Side-chain swaps in an antibody against a DUF503 protein

A protein surface that mixes exposed hydrocarbon with acidic and basic groups poses a chemical problem: a binder must cover the nonpolar parts without leaving a buried charge unpaired. The site considered here, on a DUF503 domain-containing protein from Eubacteriales, was such a surface, and the binder was an antibody Fv. All structures and binding changes described were computed predictions, not experimental observations.

Target sequence: MYIQAVKLTFKAEWVSSLKEKRMIVKGLISKASNKFNIAVAEVENQDIHTLITIGFCCISNSAVLCNSICDKVTDFLENNTDALLIETIREDDRLCESEF

Starting design: VH: EVQLQQSGPELVQPGASVKISCKTSGYNFIKSRMHWVKQSHGKSLEWIGGIRPKTGETSYKQSFKDKATLTVDKSSSTAYMELNSLTSEDSAVYYCATNNLEYWGQGTLVTVSA VL: DILLTQSPAILSVSPGERVSFSCRASQSIIFLLHWFQQRINGSPRLLIEYANVLASGIPSRFSGSGSGTDFTLTINSVESEDIADYYCQQDVGSILTFGSGTKLEIK

A model of the two together, with the target as the first chain:
Amino acid sequence: MYIQAVKLTFKAEWVSSLKEKRMIVKGLISKASNKFNIAVAEVENQDIHTLITIGFCCISNSAVLCNSICDKVTDFLENNTDALLIETIREDDRLCESEF
Amino acid sequence: EVQLQQSGPELVQPGASVKISCKTSGYNFIKSRMHWVKQSHGKSLEWIGGIRPKTGETSYKQSFKDKATLTVDKSSSTAYMELNSLTSEDSAVYYCATNNLEYWGQGTLVTVSA
Amino acid sequence: DILLTQSPAILSVSPGERVSFSCRASQSIIFLLHWFQQRINGSPRLLIEYANVLASGIPSRFSGSGSGTDFTLTINSVESEDIADYYCQQDVGSILTFGSGTKLEIK
Repeated sequence: MYIQAVKLTFKAEWVSSLKEKRMIVKGLISKASNKFNIAVAEVENQDIHTLITIGFCCISNSAVLCNSICDKVTDFLENNTDALLIETIREDDRLCESEF
Repeated sequence: EVQLQQSGPELVQPGASVKISCKTSGYNFIKSRMHWVKQSHGKSLEWIGGIRPKTGETSYKQSFKDKATLTVDKSSSTAYMELNSLTSEDSAVYYCATNNLEYWGQGTLVTVSA
Repeated sequence: DILLTQSPAILSVSPGERVSFSCRASQSIIFLLHWFQQRINGSPRLLIEYANVLASGIPSRFSGSGSGTDFTLTINSVESEDIADYYCQQDVGSILTFGSGTKLEIK
């Protein structure tokens, strides 16, 4: 089993309140969840109104498929906000195959 | 309104090159990968390659790596594909498409005649 | 190399009938499968994204299903404007592949 986790940080310079930021974050998470049916959430910088940090993950029996889905989600999130993507962190791992 | 306007039909001789343009408006050109697709008469769609306008990063189908060259002009929001060393097998309609293939150009007919 | 096999090559149905298009991948692509319509002399038009997500502006008579290797596009009541070629497409990795297409004819 392959797993990939991705953390994206966006800079939203125009955002002036945490209430405004939370609306943007909720919108992005809702759109991504609806299109990709994956786990996605705000994972850091919840109290900083000009930073949006979204994490998501994928599991598959293929590393290529995991990476492809994560690339599609990253592209989707970047294209669905005016905020500037400033950091992408990826971690991958492999869980041992079972023998039966 | 999203528009992808391609350059007009081309009639060229074997061995020549052609450069097709795809002028865009109504979406974020810099953030969306641009793809190019070939369709020979009566045949299926064939992906040629793609370019990320922000970075200039390209990817190509292996069979097109020595045939096609993809470029962009960020200032005019225009993508280009150059096809070299043309043969009759290159006669086709060529499309540009973006935003995960949601928006398509009208197609450019290229005819290579002896 | 991921191959997409579409069957049959031609579907001929009457208006109002339900029709289904088949696309099979040579290996699992999970849900990274999309459907396109191309009318005569037209550009391809996105119908379905990611196996089952209806694209913007597409009538609700179109639907997609499947995962893994076997995928289906369905028109629940065919209309005369649906005369077209239909293509499946996968985008695993940085390489895109189209199926050979299925032509829909209306009797």

Residues were numbered sequentially along each chain, not by an antibody convention. Each mutant was made from and compared with the best design at that point, called the template.

The first mutant carried heavy-chain K31N in CDR-H1. The starting design could not be placed reliably on the target, so Lys31 had no assignable partners. With K31N included, the binder was predicted to track the template closely. Its placement remained uncertain, and the swap was not kept.

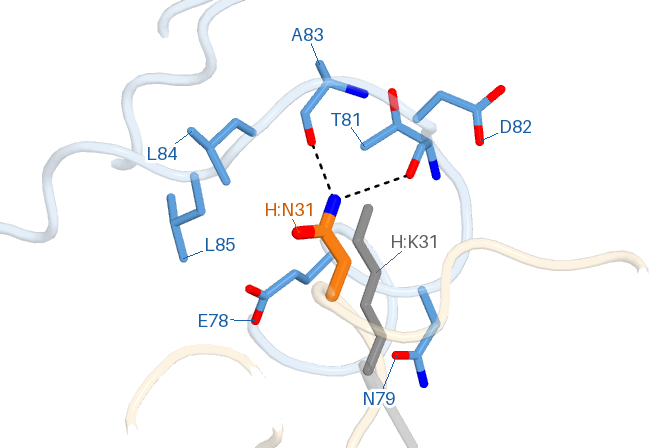
Heavy-chain K31N near target Glu78, Thr81 and Ala83, with the old side chain gray, the new one orange and target residues blue. Dashes in these pictures mark polar contacts in a single prediction; the text goes by what most predictions agree on, which may be fewer bonds.

The next mutant combined heavy-chain N99K in CDR-H3 with light-chain L32M in CDR-L1, where the original contacts were likewise unknown. Its affinity was estimated to be lower than the template's. No dependable binding geometry emerged to show whether the added charge or the more flexible methionine was responsible.

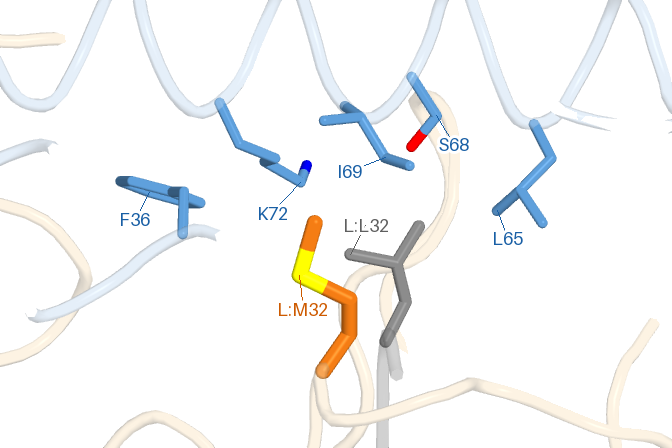
Light-chain L32M with target Phe36, Leu65, Ser68, Ile69 and Lys72.

Heavy-chain N99L was then paired with light-chain F31Q in CDR-L1, again at positions without defined partners. The modelled interface was likely worse than that of the template. One swap removed an amide and the other an aromatic ring, but the complex stayed unresolved and neither could be singled out.

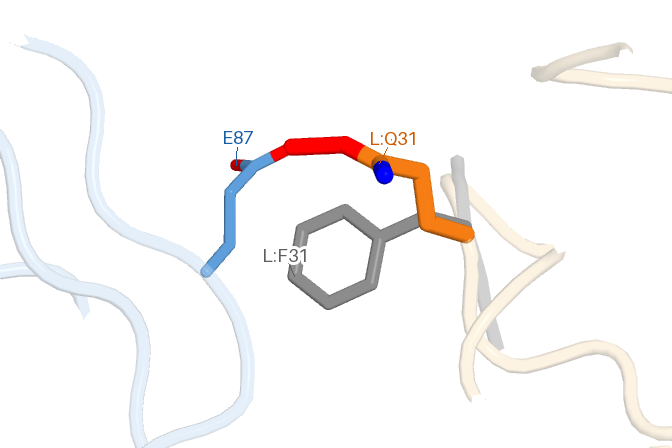
Light-chain F31Q with target Glu87, the old binder laid onto the new pose.

Light-chain S94N replaced a CDR-L3 serine, also without known contacts, with a somewhat larger amide. Introduced into this binder, it was a predicted improvement, and the mutant became the template. The antibody now adopted a credible position on the target. Asn94 itself made no persistent contact there, so its contacts did not explain the gain.

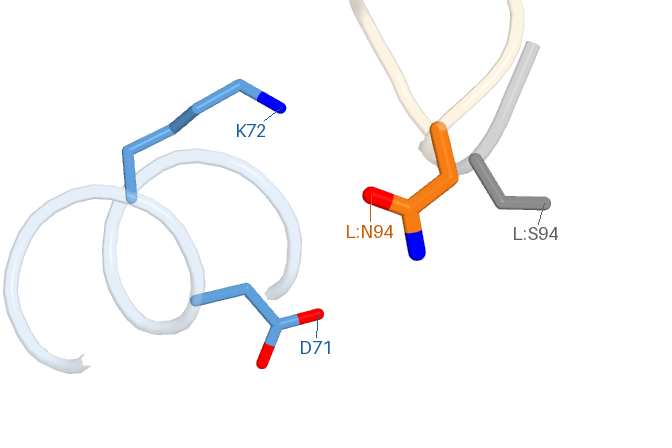
Light-chain S94N with target Asp71 and Lys72.

Heavy-chain S32E changed a CDR-H1 serine that only grazed target Asn79. When it was tried, modelled binding held steady, and the template was retained. Glutamate made the same marginal contact, which suggested that this position had room for a longer, charged side chain but offered it no useful partner.

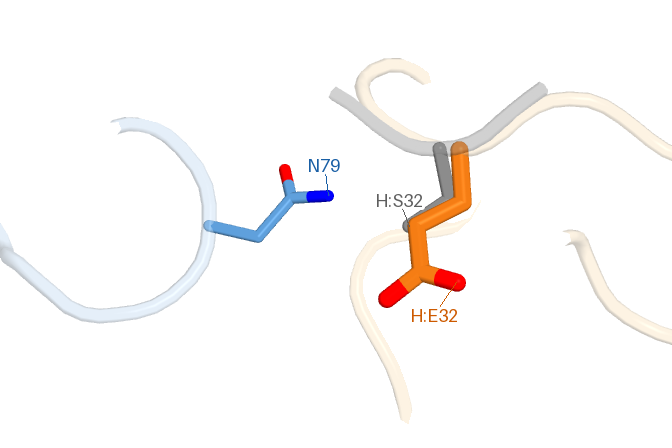
Heavy-chain S32E with target Asn79.

Heavy-chain K31N was next made in the template containing light-chain Asn94. Here Lys31 lay against target Glu78 and hydrogen-bonded to the backbone of Glu78 and Thr81. As for predicted binding, it was essentially unaffected, and the swap was not adopted. Asparagine kept the Glu78 packing and the Thr81 bond but lost the other backbone bond. Heavy-chain Arg33 and Arg52 gained salt bridges to target Asp75 and Glu78, respectively, while light-chain Phe31 left target Phe36. These gains and losses may have cancelled.

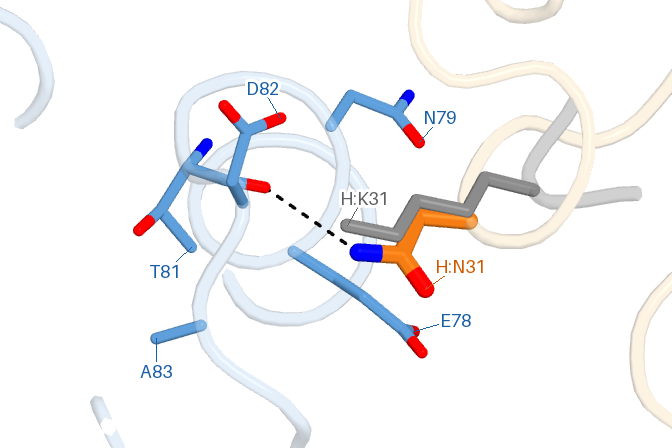
Heavy-chain K31N with target Glu78, Asn79, Thr81, Asp82 and Ala83.

Light-chain L32F altered a leucine that rested against target Ile69. As long as L32F was included, the binder was expected to fall far short of the template. It could no longer be positioned reliably. Both residues are hydrophobic, so shape was the likelier cause: a rigid ring may not have fitted the space that leucine occupied.

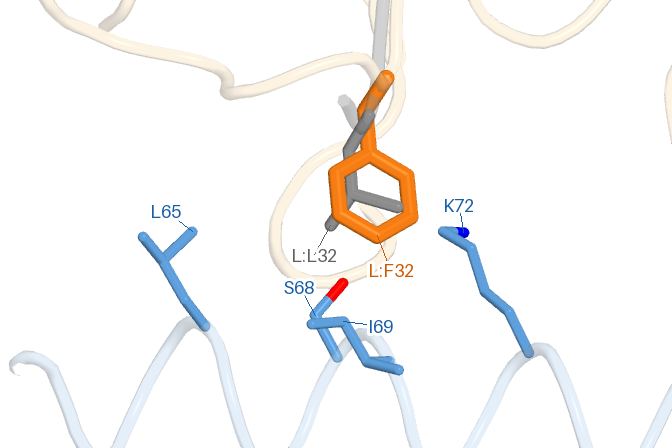
Light-chain L32F with target Leu65, Ser68, Ile69 and Lys72.

Light-chain L32T and D91F were made together. Leu32 touched target Ile69, while Asp91 in CDR-L3 held target Lys72 through a salt bridge, a backbone hydrogen bond and packing. This mutant's affinity was estimated to be far below the template's, and its binding geometry was uncertain. Phenylalanine could not replace the charge pairing, and threonine offered less nonpolar surface than leucine. Either or both could have caused the loss.

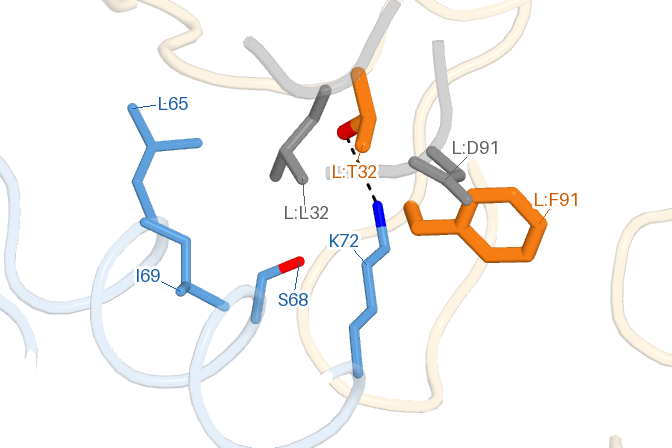
Light-chain L32T and D91F with target Leu65, Ser68, Ile69 and Lys72.

Light-chain E49W replaced a framework glutamate that formed a salt bridge with target Lys35. The computed interface was likely much worse than the template's, and no new contacts could be assigned. Losing the lysine's counter-charge, forcing in a bulky indole, or both probably accounted for this, a reminder that framework residues can belong to a binding site.

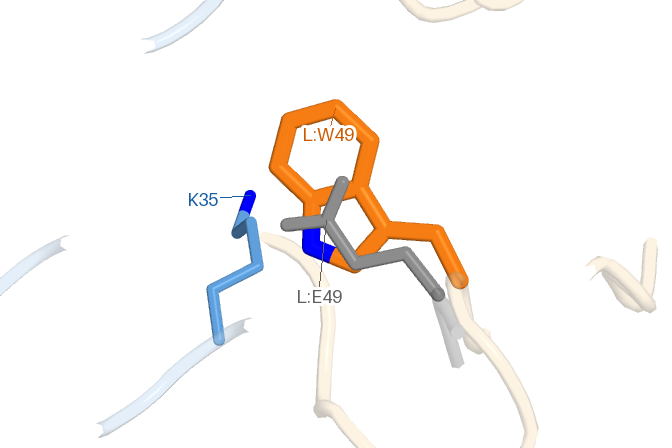
Light-chain E49W with target Lys35.

Light-chain G93Y changed a CDR-L3 glycine whose backbone hydrogen-bonded to target Ser68. In this binder, the swap was a severe setback for predicted binding and left the complex poorly defined. Glycine permits close approach and backbone angles that other residues disfavor, so tyrosine may have collided with the target helix or reshaped the loop.

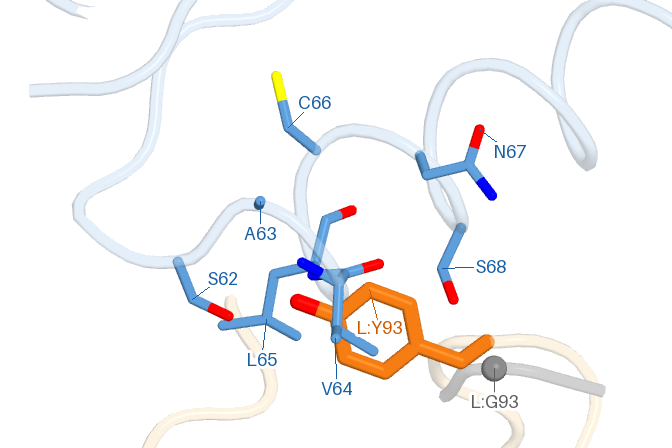
Light-chain G93Y with target Ser62 through Ser68, the mutant laid onto the earlier design's pose.

Light-chain F31D exchanged a ring lying against target Phe36 and Ile69 for a small acid. When this was tried, binding held about level according to the model, and the template stayed. Asp31 had no lasting target contact, while heavy-chain Lys31 gained a hydrogen bond to the backbone of target Ala83. Either the ring contributed little or the distant bond offset its removal.

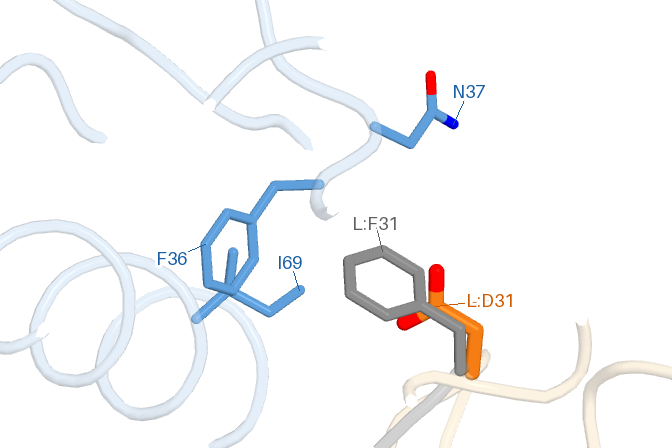
Light-chain F31D with target Phe36, Asn37 and Ile69.

Light-chain S28Y and F31L were combined in CDR-L1, where Ser28 just brushed target Leu65 and Phe31 contacted target Phe36 and Ile69. With this pair, predicted binding suffered, and no trustworthy placement remained. The tolerance of aspartate at position 31 cast some suspicion on the large tyrosine, but neither swap was examined alone.

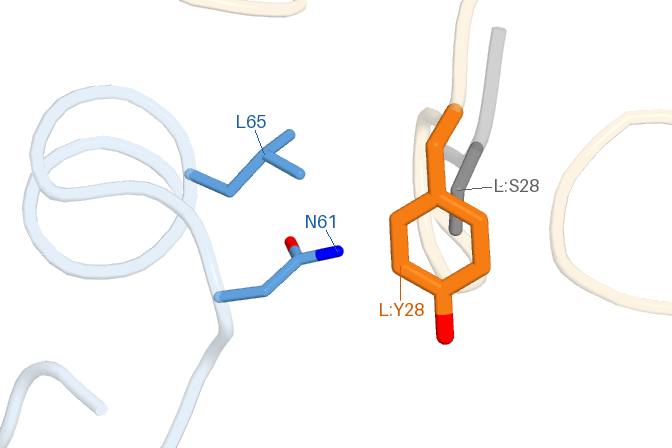
Light-chain S28Y with target Asn61 and Leu65.

Light-chain V92I added one carbon to a CDR-L3 valine nestled against target Leu65. With V92I present, the binder was predicted to underperform the template by a wide margin. Its contacts could not be determined. So large a response to a conservative swap suggested a tight fit with little spare volume.

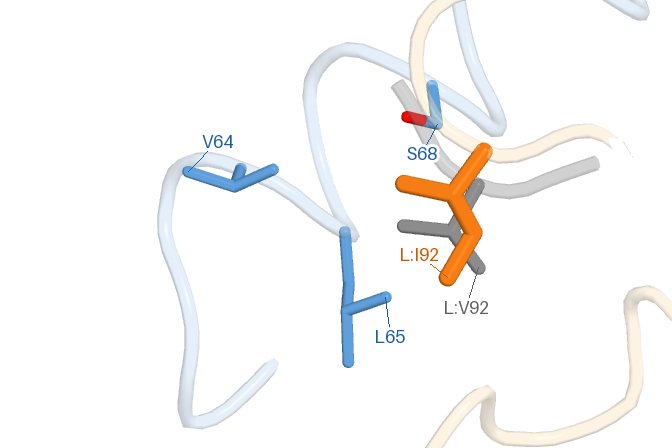
Light-chain V92I with target Val64, Leu65 and Ser68.

Light-chain I30D put an acid in place of a CDR-L1 isoleucine that also touched target Leu65. The mutant's affinity was estimated to be higher than the template's, and it became the new template. Asp30 lay against both Leu65 and Ile69, and light-chain Phe31 gained contact with target Asn37. No salt bridge appeared, so the loop may simply have settled more favorably; the contacts did not explain why a charge suited these nonpolar neighbors.

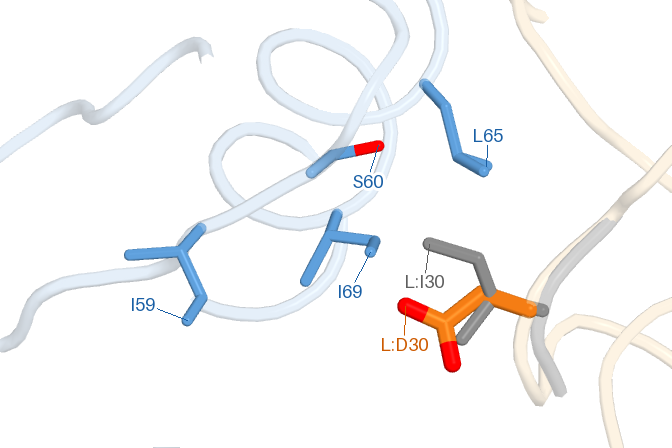
Light-chain I30D with target Ile59, Ser60, Leu65 and Ile69.

Heavy-chain K31N was then combined with heavy-chain K54R in CDR-H2. In this template, Lys31 hydrogen-bonded to the backbone of target Glu78, and Lys54 had no consistent partner. The modelled interface was likely better than the template's, and both swaps were carried forward. Asn31 lay against Glu78 and bonded to the backbone of target Thr81 and Ala83. Arg54 formed a salt bridge with Glu78, rested on target Leu84 and Leu85, and bonded to the Leu85 backbone.

Elsewhere, heavy-chain Arg52 gained a salt bridge to Glu78, while heavy-chain Asn28 and light-chain Asn94 gained hydrogen bonds to target Asp82 and Asp71, respectively. Light-chain Phe31 lost its packing with target Asn37, as did light-chain Glu49 with target Lys35. Arginine's broad guanidinium group can engage a carboxylate and a backbone carbonyl at once, and K31N alone had been neutral in earlier templates. K54R was therefore a plausible contributor, but it was never isolated, and the gain belonged to the pair.

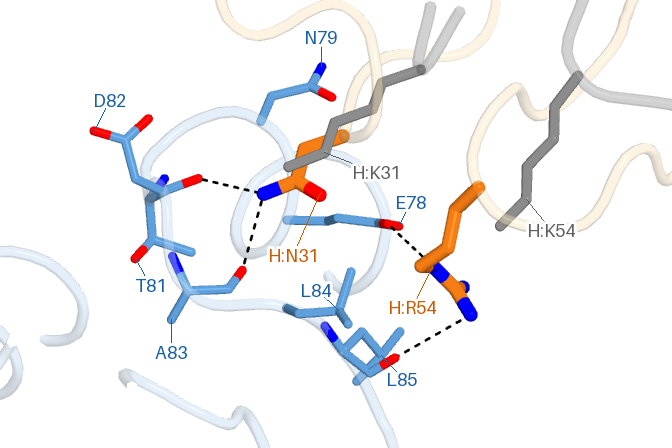
Heavy-chain K31N and K54R with target Glu78, Thr81, Ala83, Leu84 and Leu85.

Heavy-chain I30F was paired with the light-chain reversion N94S. Ile30 in CDR-H1 skimmed target Glu78 and Leu84, and Asn94 hydrogen-bonded to target Asp71. Introduced together, the swaps were a setback for predicted binding and were not kept. Neither new residue held a target contact. Heavy-chain Arg54 lost its Glu78 salt bridge and its hold on Leu85, although light-chain Glu49 regained packing with Lys35. Serine was probably too short to reach Asp71, and the ring may have displaced Arg54, but the effects could not be separated.

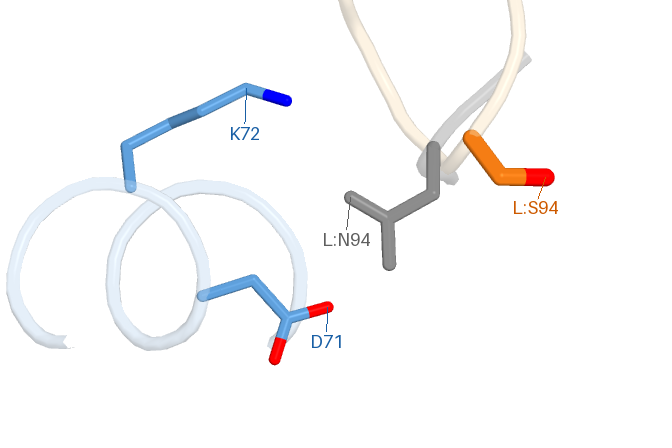
Light-chain N94S with target Asp71 and Lys72.

The best design overall thus carried light-chain I30D and S94N with heavy-chain K31N and K54R. It was predicted to bind far better than the starting design, with moderate confidence in the modelled interface.

Final design: VH: EVQLQQSGPELVQPGASVKISCKTSGYNFINSRMHWVKQSHGKSLEWIGGIRPRTGETSYKQSFKDKATLTVDKSSSTAYMELNSLTSEDSAVYYCATNNLEYWGQGTLVTVSA VL: DILLTQSPAILSVSPGERVSFSCRASQSIDFLLHWFQQRINGSPRLLIEYANVLASGIPSRFSGSGSGTDFTLTINSVESEDIADYYCQQDVGNILTFGSGTKLEIK

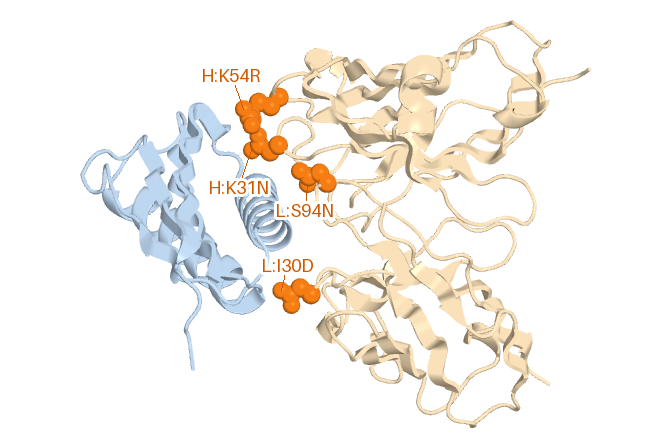
The final complex, with the target pale blue, the binder pale orange and side chains that differ from the start as orange spheres.

Taken together, the predictions favored a binder that met the target's acidic patch with arginines and its lysines with carboxylates. Heavy-chain Arg33, Arg52 and Arg54 covered target Asp75 and Glu78, while light-chain Glu49 and Asp91 paired with target Lys35 and Lys72. Asparagines suited the surrounding polar groups: heavy-chain Asn28 and Asn31 at the target loop from Thr81 to Ala83, heavy-chain Asn99 against Asp75 and Asn79, and light-chain Asn94 at Asp71.

Along the target helix bearing Leu65, Ser68 and Ile69, the predictions favored keeping light-chain Leu32, Val92 and Gly93, with aspartate preferred over isoleucine at light-chain position 30. Light-chain Tyr50 covered target Lys35 and Phe36, whereas the ring of light-chain Phe31 appeared replaceable, at least by aspartate. The changes to avoid, by these predictions, were added bulk at light-chain positions 32, 92 and 93, and aromatic residues in place of the acids that paired with the target's lysines.